Engineer: The target is a putative bacterial nucleotidyltransferase.

Target sequence: MVEMYMIWITSDRIEPTMKVKNVKIPIAQIKELCQLYHINKFALFGSVLRDDFMPNSDIDVLVEFQVGYTPGFFKLHQIQEEISQLFDGRKIDLVTPKFLNYQIRDQILDEMEVCYVAKG

Starting minibinder: DELFDLFDFDFEDDDDRVLYMFFSLEERDEKGGSDDEYVERVLESAFSKRSTSALRFLIKMLRRFIEKRGFPRNPRALIRILERILERRR

Predicted structure:
Amino acid sequence: MVEMYMIWITSDRIEPTMKVKNVKIPIAQIKELCQLYHINKFALFGSVLRDDFMPNSDIDVLVEFQVGYTPGFFKLHQIQEEISQLFDGRKIDLVTPKFLNYQIRDQILDEMEVCYVAKG
Amino acid sequence: DELFDLFDFDFEDDDDRVLYMFFSLEERDEKGGSDDEYVERVLESAFSKRSTSALRFLIKMLRRFIEKRGFPRNPRALIRILERILERRR
């Protein structure tokens, strides 16, 4: 099931290698973190995908949790810090769809780079 | 229960329960002052083991709730109190 989903993602996108402008994507580690915390979708958005990304810029991350597994405030901070470690300690700005303003939600969902999608 | 529409509280986490309780109490008190000092002491004790980074994250999340919905005035008082706690930790 996960294998079929990974095949679908790679076949539906441009390249099997996950690249963004200035950051390599640690796909295997992201997958493990998502499985541990029951995250159904992990995506990057914002300046990390554009030319205005600076060496000290935050990395904007969108995660969608499986229903029934949404963490509280302090657990969500713990997850943000664990993601930061996967990106060599860079600051992470972690959000979920509930945090997005409806006015910009569609724009972010359209521009984001999906790194991981669970199938169940 | 607009809080549950925007964010889930993990009631197995004692600190999430403390936050929920203060959201409920602050809806009744629209005037700050001496109550802020008492609340500050309680929160400083309750969150004494939480890092500065965790408290900054909490403030960021609370500000997002305000911007999104015109959240009740109580989150502004809570943010002010958390900021004072951070200043004391310098």
């Amino acid at each position: 099931m996960v294998e079929m989903y990974m095949i679908w993602i790679t076949s539906d996108r441009i390249e099997p290698t996950m690249k963004v402008k200035n950051v390599k994507i640690p796909i295997a580690q992201i997958k493990e973190l998502c499985q541990l915390y029951h995250i159904n979708k992990f995506a990057l958005f914002g300046s990390v995908l554009r030319d205005d990304f600076m060496p000290n810029s935050d990395i904007d991350v969108l995660v969608e949790f499986q229903v029934g597994y949404t963490p509280g405030f302090f657990k969500l901070h713990q997850i943000q810090e664990e993601i930061s470690q996967l990106f060599d300690g860079r600051k992470i700005d972690l959000v979920t769809p509930k945090f997005l303003n409806y006015q910009i939600r569609d724009q972010i969902l359209d521009e984001m780079e999906v790194c991981y999608v669970a199938k169940g | 229960d607009e809080l549950f529409d925007l964010f889930d509280f993990d009631f197995e986490d004692d600190d999430d329960r403390v936050l929920y309780m203060f959201f409920s109490l602050e809806e009744r008190d629209e005037k700050g002052g001496s109550d802020d000092e008492y609340v500050e002491r309680v929160l400083e004790s309750a969150f004494s083991k939480r890092s500065t980074s965790a408290l900054r994250f909490l403030i960021k999340m609370l500000r997002r709730f305000i911007e999104k919905r015109g959240f009740p005035r109580n989150p502004r008082a809570l943010i002010r109190i958390l900021e004072r706690i951070l200043e004391r930790r310098r």

Analyst: All structures and binding effects here are predictions, not measurements.

Engineer: Does Phe7Tyr + Phe57Gln make this binder stickier to the target?

Analyst: No, far less sticky, by prediction. Binder loop residue Phe7 originally lies against target Phe73 and Phe99, and helix 4's Phe57 against target Leu76, His77 and Gln80. Both replacements are more polar, which may suit these largely hydrophobic patches poorly, but the variant has no reliable pose.

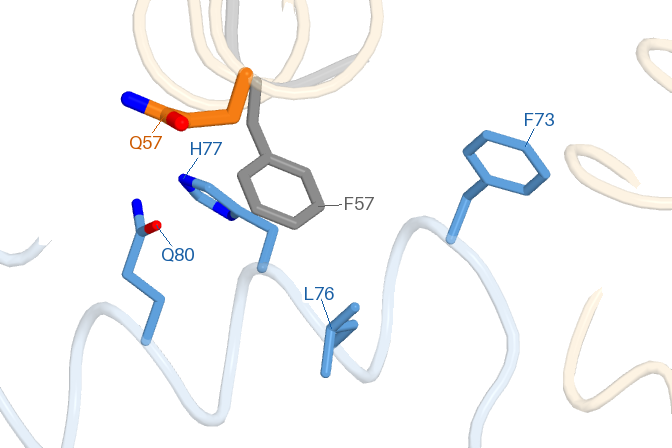
Phe57Gln overlaid on the earlier pose, old side chain gray and new orange, with target Phe73, Leu76, His77 and Gln80 in blue. Throughout, dashed lines are the polar contacts of just the one model drawn; some don't hold up in repeat predictions, and the text doesn't count them.

Engineer: Is binding preserved in the Phe7Tyr + Phe57Thr variant?

Analyst: No, predicted binding is greatly reduced, again without a dependable pose. Threonine covers less surface than a ring, but both variants share Phe7Tyr, so position 57 cannot take the blame alone.

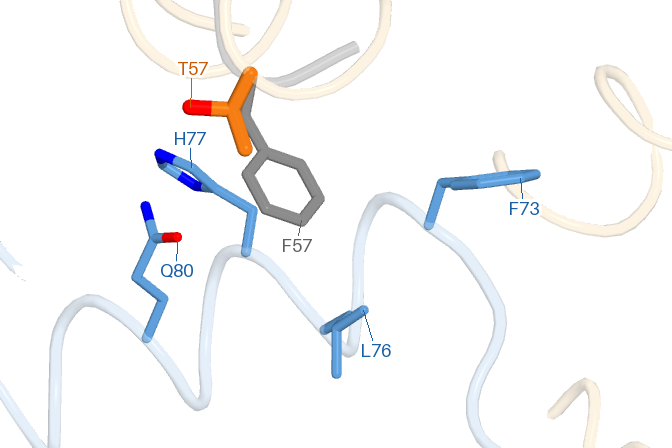
Phe57Thr beside target Phe73, Leu76, His77 and Gln80.

Engineer: Would Asp5Ser + Asp13Glu make the binder better?

Analyst: Probably not; modelled binding looks unchanged. In helix 1, Ser5 turns a glancing contact with target Lys98 into a backbone hydrogen bond, while loop residue 13 stays peripheral. The starting design remains the running best.

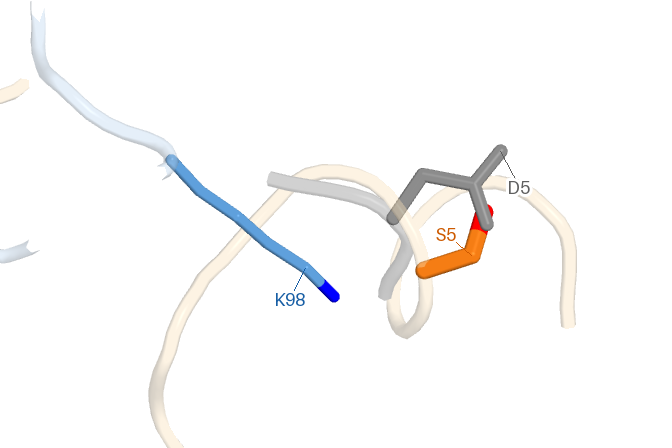
Asp5Ser beside target Lys98.

Engineer: Is Leu6Phe + Leu58Ile worth synthesizing for tighter binding?

Analyst: Yes, likely worth it: predicted binding improves, making this the running best. In helix 4, Ile58 keeps leucine's contact with target Phe73 and adds Phe74. In helix 1, Phe6 makes a backbone hydrogen bond to target Lys98, which leucine only grazes. Binder Asp16 also gains hydrogen bonds to the target backbone at Phe74 and Lys75. The binder may sit more snugly, though neither mutation is isolated.

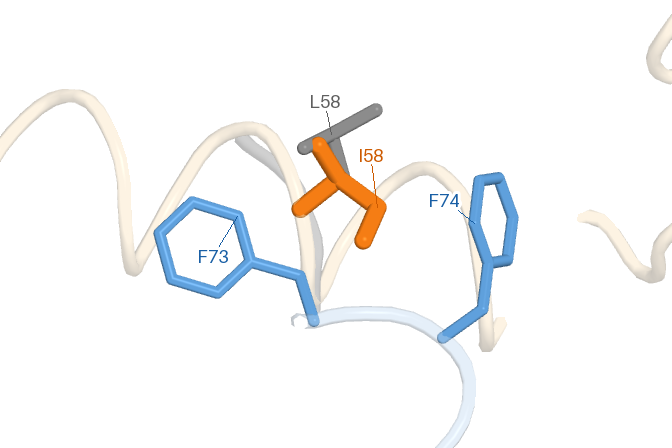
Leu58Ile beside target Phe73 and Phe74.

Engineer: Tell me whether Asp16Ala + Ser53Leu affects binding.

Analyst: It seems to: computed binding weakens sharply. Helix 2's Asp16 holds the target backbone from Phe73 to Lys75, where a helix begins and exposed amides typically welcome a carboxylate. Alanine loses those hydrogen bonds, and helix 4's Leu53 loses serine's bond to target His77.

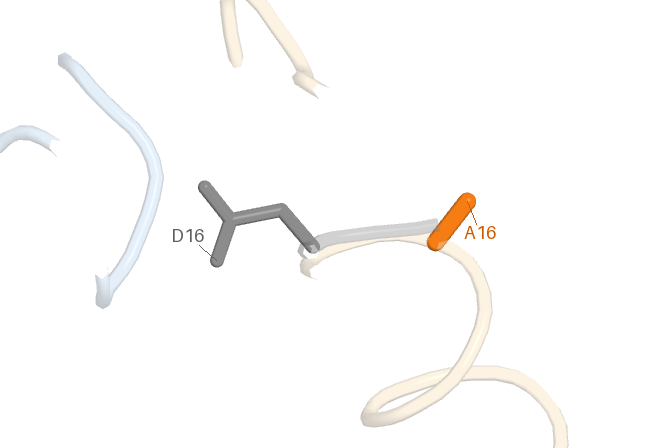
Asp16Ala, with the old binder overlaid on the new pose.

Engineer: Rate Lys60Arg + Met61Asn as a modification to binding.

Analyst: Neutral, most likely, in the predictions. In helix 4, Arg60 keeps the salt bridge to target Asp93. Asn61 still meets target Phe73 but loses Phe99, suggesting some tolerance there. Neither mutation is kept.

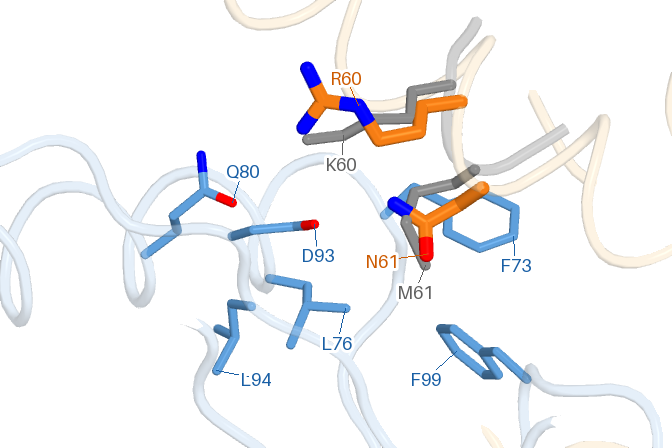
Lys60Arg + Met61Asn near target Phe73, Asp93 and Phe99.

Engineer: Does Phe9Ser + Leu55Gln make the binder stickier?

Analyst: No, it is predicted to be much less sticky. In the running best, loop residue Phe9 brushes target Thr70 and Pro71, and helix 4's Leu55 rests on target Phe74. Losing two hydrophobic side chains could disturb the interface or the fold; no trustworthy pose settles which.

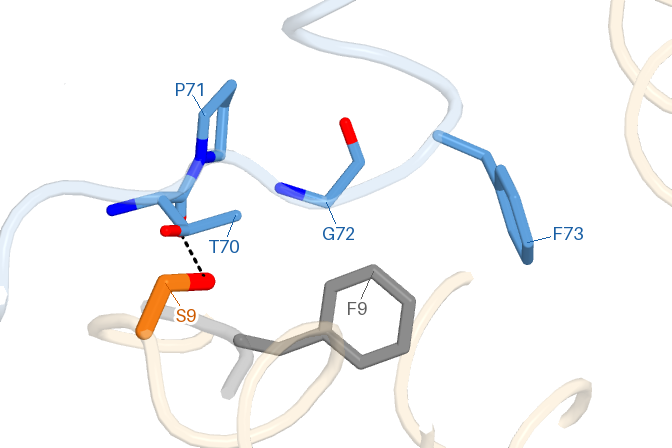
Phe9Ser beside target Thr70, Pro71, Gly72 and Phe73.

Engineer: Is binding preserved with Phe57Tyr + Arg64Met?

Analyst: Yes, essentially preserved as modelled, so the running best stands. Tyr57 still covers target Leu76, His77 and Gln80, suggesting either ring serves. Further along helix 4, Met64 gives up the salt bridge to target Asp93 without evident net cost.

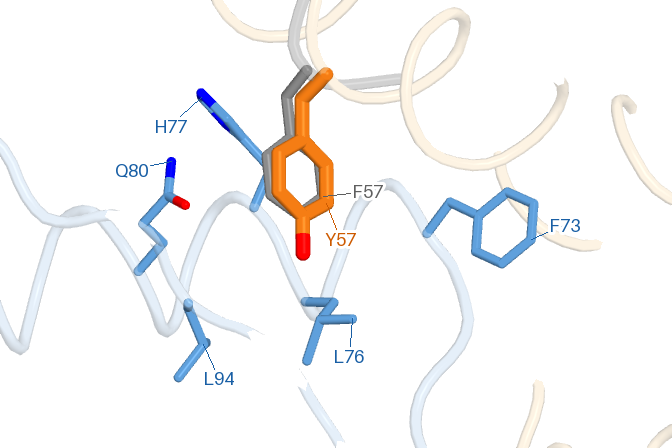
Phe57Tyr near target Leu76, His77 and Gln80.

Engineer: Would Ser53Gly + Ile58Phe make the binder better?

Analyst: Probably not; predicted binding looks far worse. Gly53 bonds to target His77 only through backbone, and Phe58 keeps target Phe73 but loses Phe74. Glycine may loosen helix 4, or the larger side chain may fit poorly.

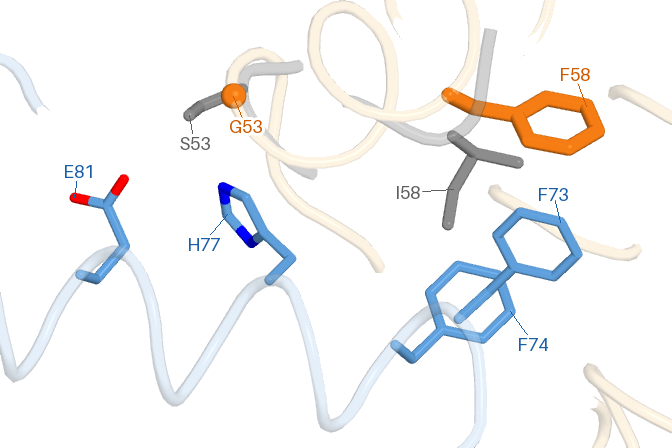
Ser53Gly + Ile58Phe near target Phe73, Phe74 and His77.

Engineer: Is Asp16Met + Phe57Asn worth synthesizing?

Analyst: No, it is expected to bind far worse. No reliable pose emerges, but methionine cannot reproduce Asp16's hydrogen bonds to the target backbone, and asparagine lacks Phe57's broad packing face.

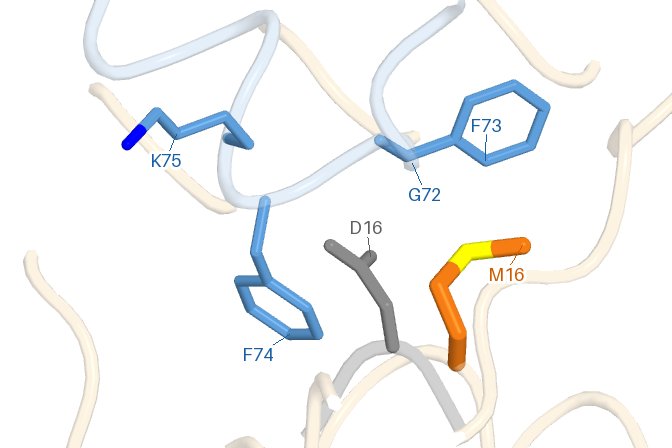
Asp16Met overlaid on the earlier pose, beside target Gly72 through Lys75.

Engineer: Tell me whether Asp10Glu + Phe47Gly affects binding.

Analyst: It seems to: modelled binding weakens greatly. Loop residue 10 loses its backbone-to-backbone hydrogen bond with target Thr70, and removing helix 3's Phe47 ring takes away a contact with target Phe74. Either loss could matter.

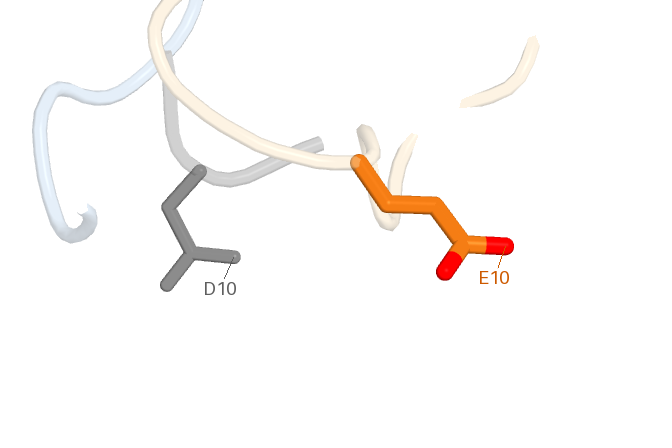
Asp10Glu, with the old binder overlaid on the new pose.

Engineer: Rate Asp16Leu + Ala54Phe.

Analyst: Very harmful to predicted binding, most likely. Leu16 loses aspartate's hydrogen bonds and finds no lasting contact. In helix 4, Phe54 still touches target Phe74 and His77, but binder Phe47 and Leu55 come off target Phe74, possibly through crowding.

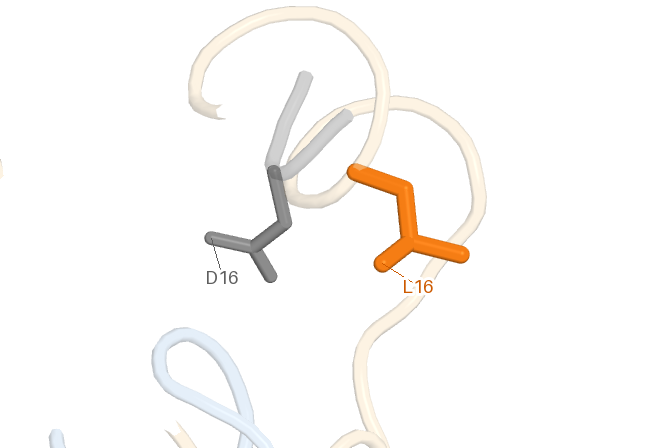
Asp16Leu, with the old binder overlaid on the new pose.

Engineer: Does Ile58His + Leu62Tyr make the binder stickier?

Analyst: No, about equally sticky by prediction, so it is not kept. Both helix 4 positions retain their packing, His58 on target Phe73 and Phe74, Tyr62 on target Phe73. Position 58 can apparently accommodate a ring, at least in this pairing.

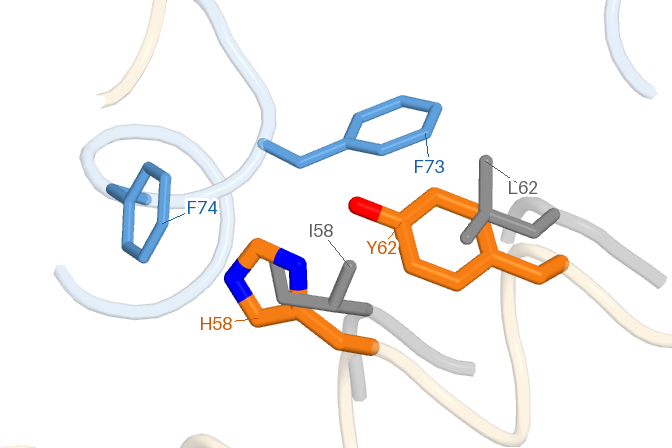
Ile58His + Leu62Tyr beside target Phe73 and Phe74.

Engineer: Is binding preserved with Asp16Ala + Lys60Leu?

Analyst: No, computed binding is sharply reduced. Ala16 loses the hydrogen bonds to the target backbone, and Leu60 cannot form lysine's salt bridge with target Asp93. Removing two polar anchors plausibly explains the drop.

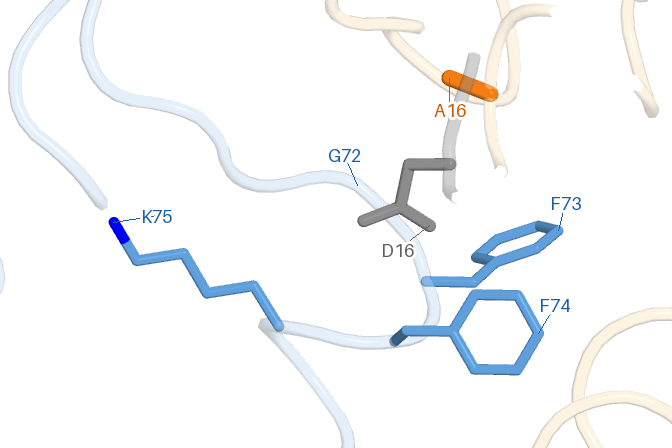
Asp16Ala beside target Gly72 through Lys75.

Engineer: Would Asp8Asn + Lys60Arg make the binder better?

Analyst: Probably, yes; predicted binding improves, and this becomes the running best. Where loop residue Asp8 only skims target Thr70, Asn8 packs against it and hydrogen-bonds to its backbone. Arg60's broad guanidinium group keeps the bridge to target Asp93 and adds a hydrogen bond to target Gln80. Lys60Arg is neutral alongside Met61Asn, so arginine alone cannot be credited.

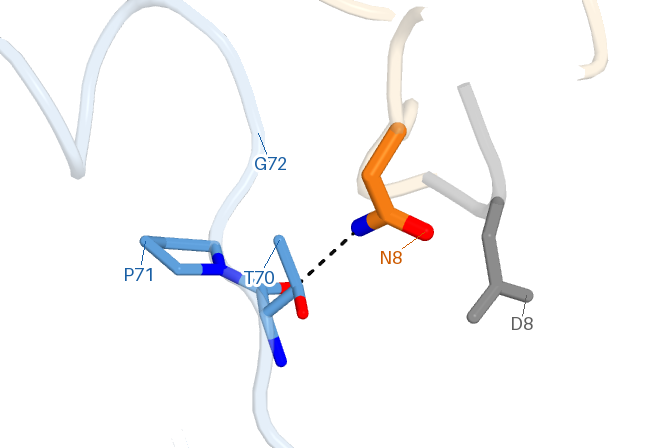
Asp8Asn near target Thr70, Pro71 and Gly72, with the old binder overlaid on the new pose.

Engineer: Is Ser53Gly + Ala54Leu worth synthesizing for tighter binding?

Analyst: No, it is predicted to bind much worse. Both positions lose their hydrogen bonds to target His77, although Leu54 still lies against target Phe74 and His77. Binder Ile58 also loses target Phe74, so added bulk or flexibility may unseat helix 4.

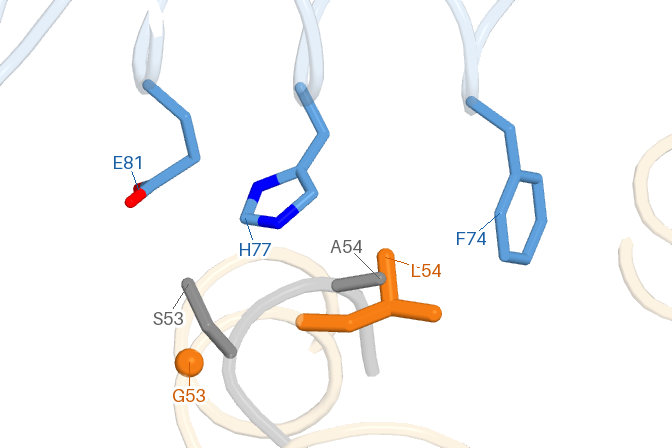
Ser53Gly + Ala54Leu beside target Phe74, His77 and Glu81.

Engineer: Tell me whether Phe57His + Arg60Lys affects binding.

Analyst: It seems to: modelled binding weakens. His57 keeps phenylalanine's packing partners and adds a hydrogen bond to target Gln80, while Lys60 loses its bond to that residue but still pairs with target Asp93. The smaller, more polar ring or the loss of arginine could be responsible.

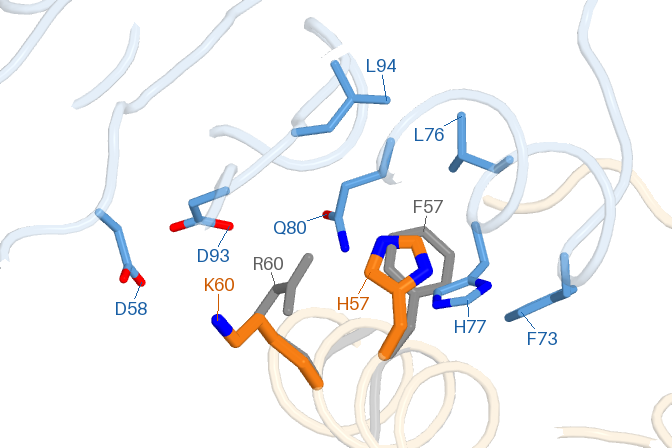
Phe57His + Arg60Lys near target Leu76, His77, Gln80 and Asp93.

Engineer: Which design is best overall?

Analyst: The one carrying Leu6Phe + Asp8Asn + Leu58Ile + Lys60Arg. It is predicted to bind better than the start, with a confidently modelled interface.

Final sequence: DELFDFFNFDFEDDDDRVLYMFFSLEERDEKGGSDDEYVERVLESAFSKRSTSALRFIIRMLRRFIEKRGFPRNPRALIRILERILERRR

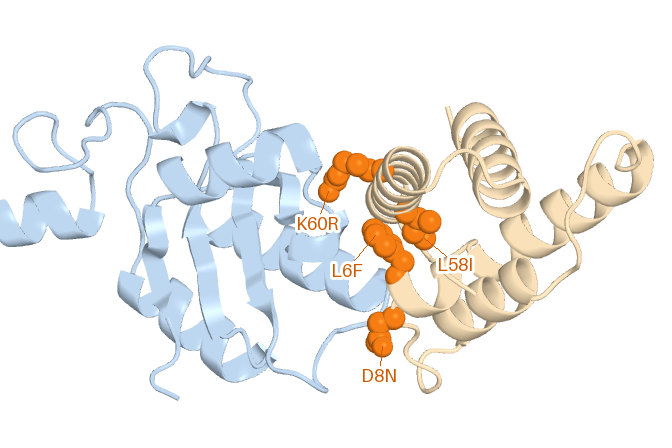
The final complex, target pale blue and binder pale orange, with side chains that differ from the start as orange spheres.

Engineer: What does this target want from a binder?

Analyst: The predictions favor hydrophobic cover for target Phe73 and Phe74, supplied by binder Phe7, Phe9, Leu19, Phe47, Ile58 and Met61, with binder Phe6 against target Lys98 and Phe99. They favor phenylalanine or tyrosine at binder position 57, and small Ser53 and Ala54 beside target His77. The preferred polar anchors are binder Asp16 at the start of the target helix, binder Asn8 against target Thr70, and binder Arg60 between target Gln80 and Asp93.

Because mutations come in pairs, these individual preferences are inferences. With that caution, the predictions argue against a nonpolar residue at binder position 16, small polar residues at 57, bulk at 54, replacing Ser53, or stripping away the hydrophobic side chains around target Phe73 and Phe74.